# Mutating a minibinder against 3-hydroxyanthranilate 3,4-dioxygenase

The target is 3-hydroxyanthranilate 3,4-dioxygenase.

Target sequence: MQLVNEYWSPKILGEVNSSYVKIFKAKGEFVWHKHENEDEFFLVVKGQLIIKLKSRDITLNEGEFFIVPKNTDHMPYAKEEAHALLFELKQVINTGETTSEKTVENPEWL

Starting binder: NLFSKGNVDPELLERILVALRAAQRRAKDEELYVLIQMMILLVEFMLSKDPRRKAEIRAERERLSRRDDELARARQ

This is the structural model for those sequences.
């Protein structure tokens, strides 16, 4: 993904209603976090993303999606580089309530 | 550079579109189907170079946005 050069750094493709469509590259572990009031739609564009939940792991291959319900602790993980699309309300910060060096407060537009 | 920001790699957009269409085939209800369709149209708009097609896509996105609002209100 030529315009997305770092891992866990969502870039905005566009808007749909009150939500952003974002794209990011994944490799390794993100951080455990949650979004108290917002659902998150994850779709795999390339490779494999695992969404770790406290209760189980959700494995997503290309073209598969999962909606993480609001107020659900989760950690995205990718063994090898993967590309994923996020769809979520504009107020969502990627690390939620967790303070992290991976926090992206003002994602760039592509 | 405005051109850099406005020139998303078409290969990336095509891969996103393939993934969105696959996801749409798995949509279990109208709300999700419409939501994915709006994302598809967004990407198709970004890919199209034909002003007539762009206008058609914009109009359909507006129609689906209204449908999505109706579906959300019906749940409440």
């Amino acid at each position: 993904m030529q315009l997305v050069n770092e891992y866990w750094s969502p870039k905005i493709l566009g808007e749909v209603n009150s939500s952003y469509v974002k794209i990011f590259k994944a490799k390794g572990e993100f951080v455990w976090h949650k979004h108290e009031n917002e659902d998150e739609f994850f779709l795999v564009v390339k490779g494999q993303l695992i969404i770790k939940l406290k209760s189980r792991d959700i494995t997503l291959n290309e073209g598969e999606f999962f909606i993480v319900p609001k107020n659900t602790d989760h950690m995205p993980y990718a063994k090898e580089e993967a590309h994923a699309l996020l769809f979520e309300l504009k107020q969502v910060i990627n690390t939620g309530e967790t303070t992290s060096e991976k926090t992206v407060e003002n994602p760039e537009w592509l | 550079n405005l051109f850099s920001k406005g020139n998303v790699d078409p290969e990336l957009l095509e891969r996103i579109l393939v993934a969105l269409r696959a996801a749409q085939r798995r949509a279990k209800d109208e709300e999700l189907y419409v939501l994915i369709q709006m994302m598809i149209l967004l990407v198709e708009f970004m890919l199209s170079k034909d002003p007539r097609r762009k206008a058609e896509i914009r109009a359909e996105r507006e129609r689906l946005s209204r449908r999505d609002d109706e579906l959300a209100r019906a749940r409440q």

Every structure and outcome here is computed rather than measured, reflecting a model's assessment of the interface.

## R15Y

Arg15, in the binder's first helix, only grazes the target's Val45 and His83. Swap in R15Y and the predicted binding ends up far weaker than the starting design's. The model cannot place this variant reliably, and such light original contacts do little to explain the loss.

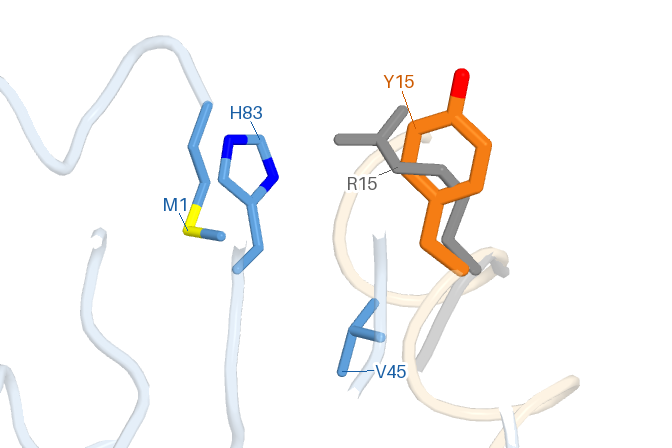
R15Y overlaid on the earlier pose, with the old side chain gray, the new one orange, and target residues Met1, Val45 and His83 blue. Dashes in these pictures mark polar contacts in a single prediction; only those that persist from model to model count as bonds in the text.

## L12M and M39E

The binder's Leu12 has no lasting target contact, while Met39, in its second helix, nestles against the target's Val21, Phe41 and Phe87. The predicted effect of the pair on binding is a large reduction. No dependable complex emerges. Burying a charged glutamate among hydrophobic side chains is the likely problem, though L12M may contribute.

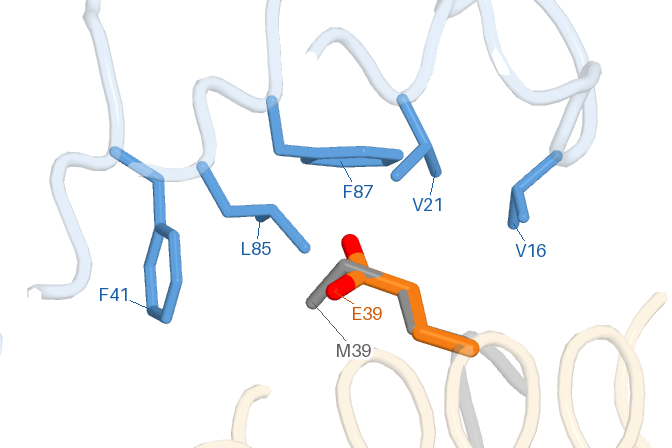
M39E overlaid on the earlier pose, near target residues Val21, Phe41 and Phe87.

## A19G and I36M

Binder Ala19 rests on target Leu43 and Val45, and binder Ile36 brushes target Phe41. These mutations sharply reduce predicted affinity, leaving the binding position uncertain. Glycine removes a packing methyl group and tends to loosen helices, a plausible cause that cannot be separated from I36M.

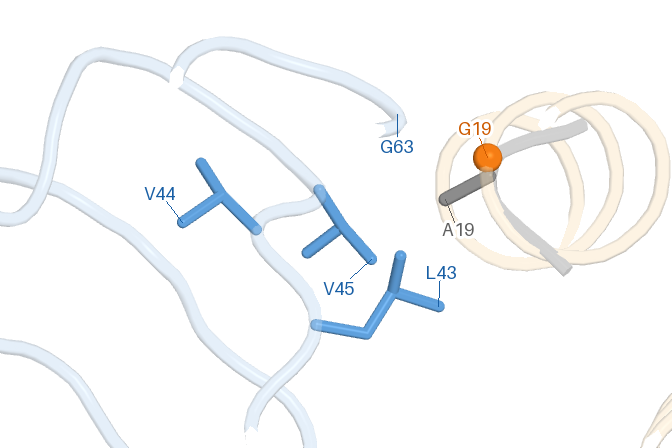
A19G beside target residues Leu43, Val44, Val45 and Gly63.

## L20F and A23I

In the binder's first helix, Leu20 and Ala23 both lean on target Leu43, and Ala23 also meets target Phe65. Per the model, binding after these mutations moves steeply downward. There is no trustworthy pose to inspect, but two larger side chains could hold the helix away from the target's strands.

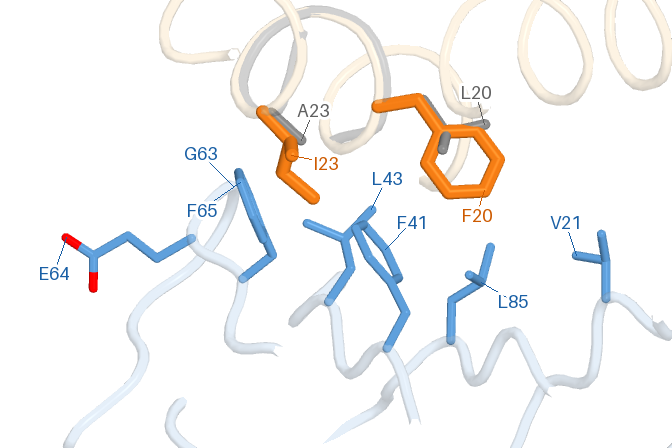
L20F and A23I overlaid on the earlier pose, near target residues Leu43, Phe65 and Leu85.

## K5F, R15E and R26N

All three binder residues touch the target lightly: Lys5 at Trp109 and Leu110, Arg15 at Val45 and His83, and Arg26 along Gly63 to Phe65. With the three swapped, the design is predicted to be a weaker binder, though the drop is smaller than in the preceding variants. Its placement is unresolved. Losing three positive charges and adding a negative one may matter, but no single mutation can be blamed.

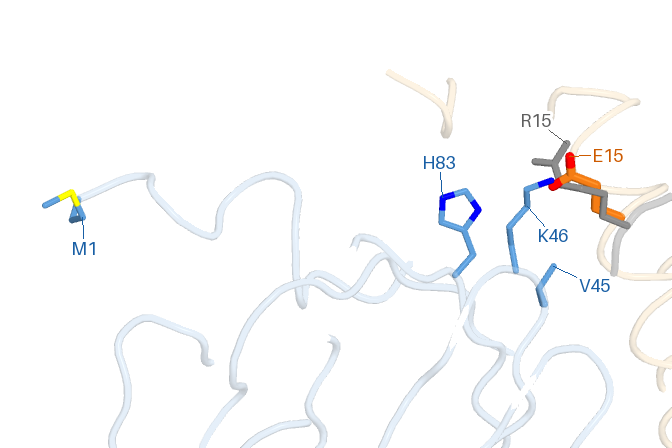
R15E near target residues Val45, Lys46 and His83.

## V8I, D9F and L42Y

Binder Val8 sits against target Leu110, its neighbor Asp9 has no consistent partner, and binder Leu42 covers target Gly14 and Val21. The computed effect on binding is a large reduction, with no convincing docked arrangement. Tyrosine may be too bulky for leucine's place, although either loop mutation could also be responsible.

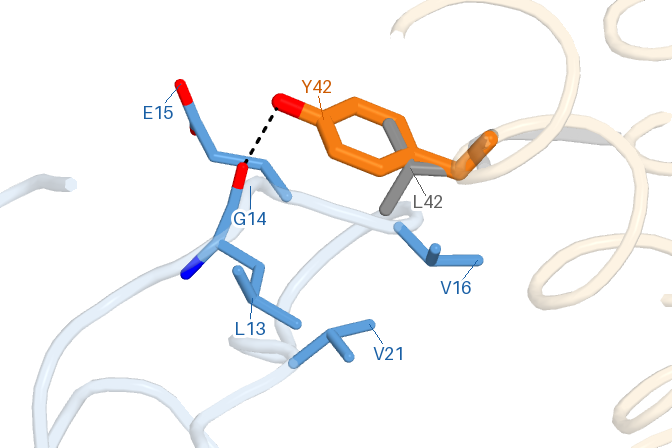
L42Y near target residues Gly14, Val16 and Val21.

## L20V

This time binder Leu20, which contacts target Leu43, changes alone. The mutation greatly reduces predicted affinity, and the model settles on no clear pose. Valine is shorter and less comfortable in a helix. Together with the phenylalanine variant, this suggests that leucine's shape matters as well as its hydrophobicity.

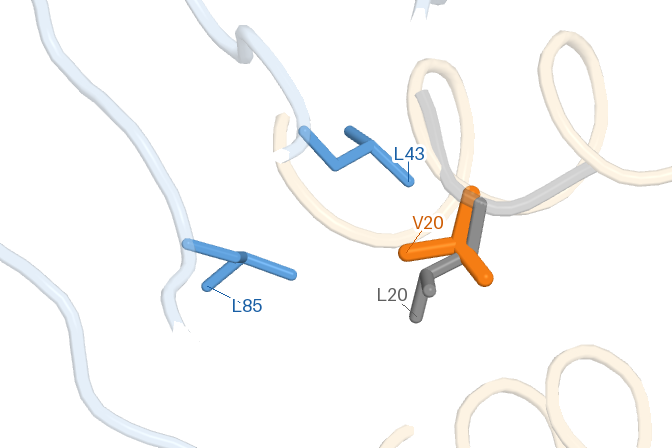
L20V beside target residues Leu43 and Leu85.

## A22D

Ala22, in the binder's first helix, lies against target Gly63. Per the model, binding after A22D falls steeply. No reliable contacts can be read, but aspartate probably lacks both room and water so close to the target's backbone. The starting sequence remains the best design so far.

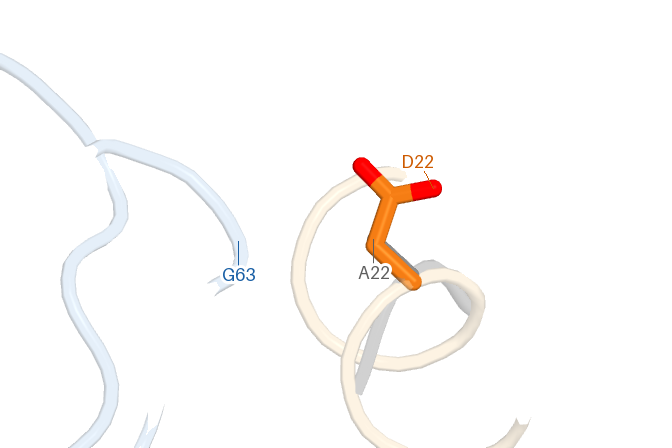
A22D overlaid on the earlier pose, next to target Gly63.

## N1G and A27V

Neither Asn1, at the binder's tip, nor Ala27, in the loop after its first helix, keeps contact with the target. Swap in N1G and A27V and the result is a far stronger predicted binder. Val27 now reaches target Phe65, and binder Leu32 gains contact with target Ile67. Gly1 stays free, so a wider hydrophobic patch around the valine is the likelier explanation, though neither mutation is tested alone. Both carry forward.

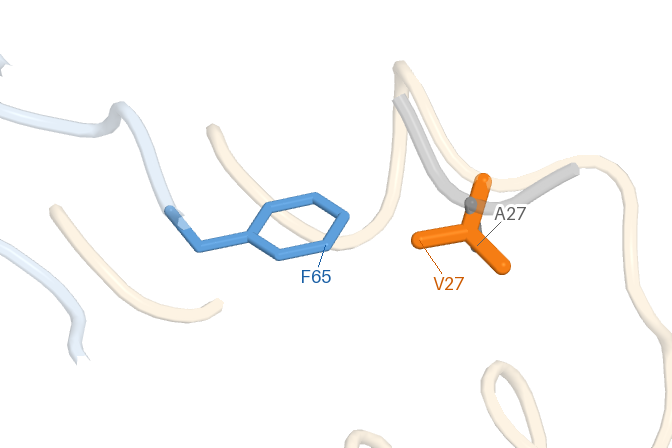
A27V beside target Phe65.

## F3Y

In the best design so far, Phe3 lies in a short binder strand and presses on target Trp109. The predicted effect of F3Y on binding is an improvement. Tyr3 itself only skims target Leu13, Gly14 and Trp109, but its neighbors gain hydrogen bonds. Binder Leu2 and Ser4 pair backbone to backbone with target Glu15 and Leu13 respectively, and Ser4 also bonds to the backbone of target Leu110. The more polar ring may let the strand align with the target's own. F3Y is kept.

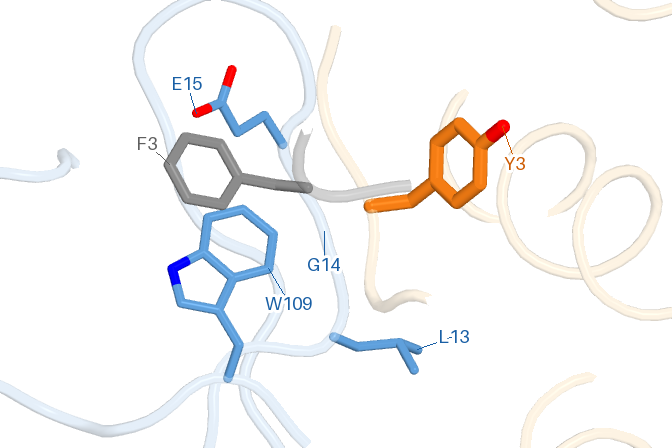
F3Y among target residues Leu13, Gly14, Glu15 and Trp109.

## R15I and A23V

Binder Arg15 just reaches target Val45, while binder Ala23 sits on target Phe65. The two mutations greatly reduce predicted affinity relative to the best design so far, and the pose becomes uncertain. Both variants with a branched side chain at position 23 fare badly, hinting at a tight space, but each includes another mutation at an apparently sensitive position.

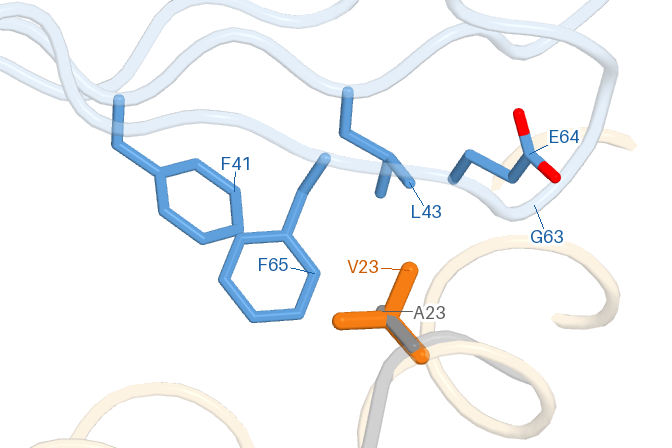
A23V overlaid on the earlier pose, near target residues Leu43, Gly63 and Phe65.

## L2F

Binder Leu2 pairs its backbone with target Glu15 and rests against that residue and Trp109. Per the model, binding after L2F moves sharply downward. Phe2 turns to target Val16, and the strand pairing shifts: binder Gly1 bonds with target Asn17, and binder Tyr3 takes over Glu15. Binder Ser4 loses both hydrogen bonds, and binder Leu20 loses touch with target Leu85. In this sequence, the shift seems to cost more than it returns, and the variant is dropped.

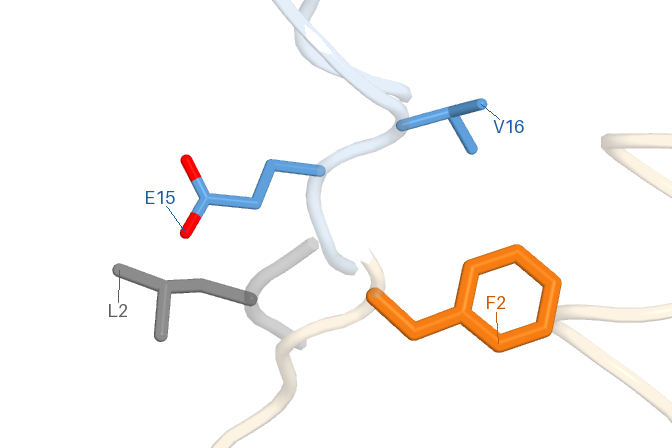
L2F near target Glu15 and Val16, with the old binder overlaid on the new pose.

## L2F, S4G and F45Y

Here the binder's Leu2, paired with target Glu15, changes alongside Ser4, which bonds to target Leu13 and Leu110, and Phe45, a second-helix residue without a regular target contact. With all three swapped in, predicted binding ends up stronger than in the best design so far.

Phe2 and Gly4 make only glancing contacts, and Tyr45 has no lasting one. Binder Gly1 and Tyr3 again pair with target Asn17 and Glu15, while the helices give up contacts with target Leu85, Gly63 and Val21. Since L2F alone fares badly, S4G, F45Y or both must make the difference. Perhaps flexible glycine accommodates the shifted strand better than serine. All three carry forward.

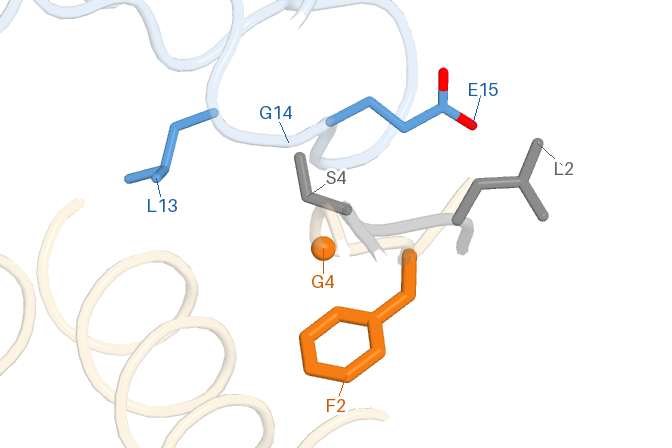
S4G and L2F near target Leu13, Gly14 and Glu15, with the old binder overlaid on the new pose.

## V8I and L47K

Binder Val8 now tucks against target Leu13 and Leu110, while binder Leu47 has no stable target partner. The predicted effect on binding is about neutral. Ile8 keeps the same partners, suggesting room for one more carbon. Elsewhere, binder Leu42 regains target Val21, while some contacts with target Gln2, Leu13 and Glu64 disappear. Neither mutation is kept.

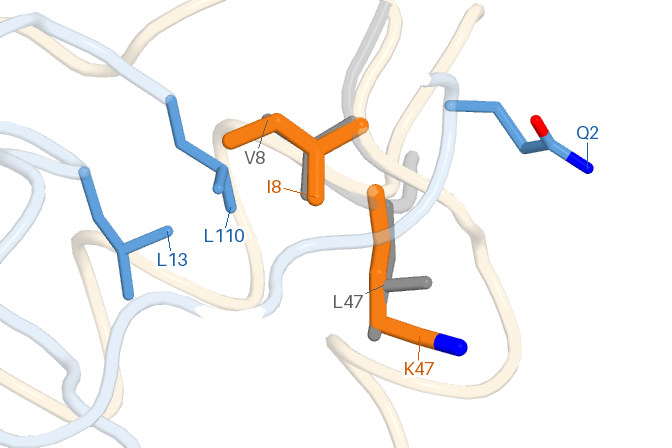
V8I and L47K, shown with target residues Gln2, Leu13 and Leu110.

## D9Y

In the best design so far, loop residue Asp9 lies against target Gln2 and hydrogen-bonds to it through the binder's backbone. D9Y greatly reduces predicted affinity. Tyr9 moves onto target Leu110, while binder Lys5 loses both its packing there and its backbone bond to target Leu13. The ring may displace Lys5, a cost that new contacts with target Val45, Val21 and Asn17 apparently cannot repay. Asp9 stays.

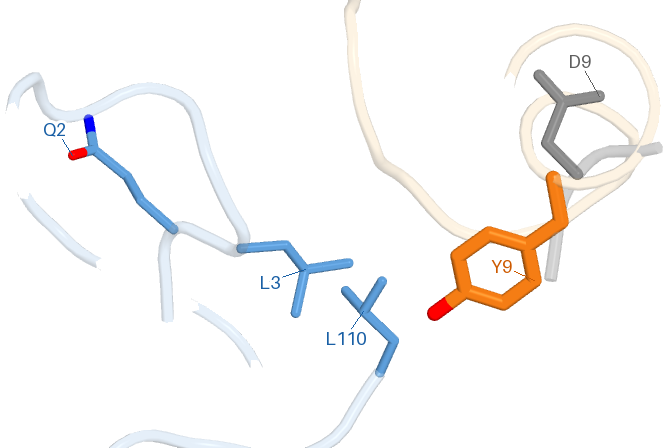
D9Y near target residues Gln2, Leu3 and Leu110.

## Y3A and L20H

Binder Tyr3 pairs with the backbone of target Glu15 and lies against Glu15 and Trp109, while binder Leu20 meets target Leu43. Per the model, binding after these mutations drops steeply, with no credible pose remaining. Alanine removes the ring and histidine brings polarity to a hydrophobic patch, so either could explain the loss. Neither is kept.

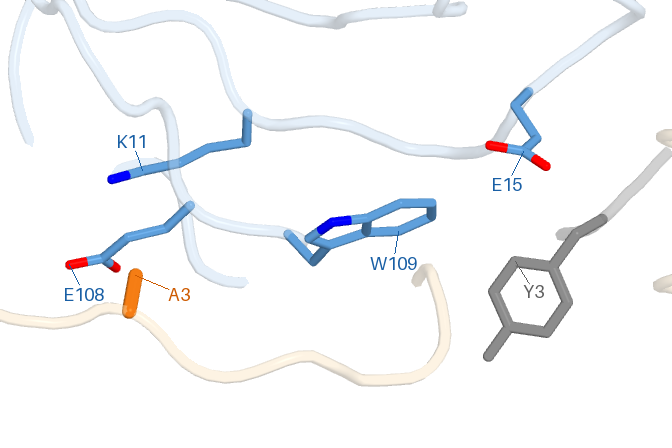
Y3A overlaid on the earlier pose, near target residues Glu15 and Trp109.

## What this target wants from a binder

The best design overall carries N1G, L2F, F3Y, S4G, A27V and F45Y. It is predicted to bind far better than the start, with a confidently modelled interface.

Final binder: GFYGKGNVDPELLERILVALRAAQRRVKDEELYVLIQMMILLVEYMLSKDPRRKAEIRAERERLSRRDDELARARQ

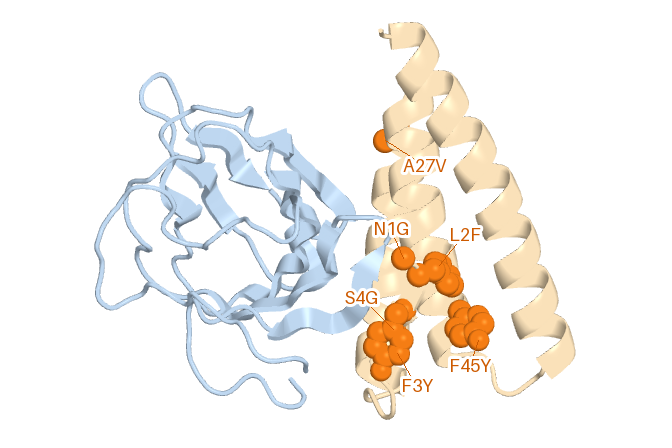
The final complex, with the target pale blue, the binder pale orange and the mutated side chains as orange spheres.

The predictions favor a closely fitted hydrophobic face over the target's strands. In the binder's first helix, that means Ile16 and Leu20 beside small alanines at 19, 22 and 23, together covering target Ile23, Leu43, Val45, Gly63 and Phe65. In its second, Leu32, Leu35, Ile36 and Met39 cover the patch around target Phe41 and Phe87, while Met38 and Leu42 meet target Val16. A valine at binder position 27 extends this face over target Phe65.

They also favor backbone pairing, with binder Gly1, Tyr3 and Lys5 bonding to target Asn17, Glu15 and Leu13. Tyrosine suits binder position 3, and valine or isoleucine appears to fit position 8. Phenylalanine at 2 is favored only in the company of S4G and F45Y.

On the binder, the clearest changes to avoid are tyrosine at 9 or 15, valine at 20 and aspartate at 22, each predicted to be very costly alone. Combined mutations add more tentative warnings against charge at 39, glycine at 19, extra bulk at 23 or 42, and losing the ring at 3.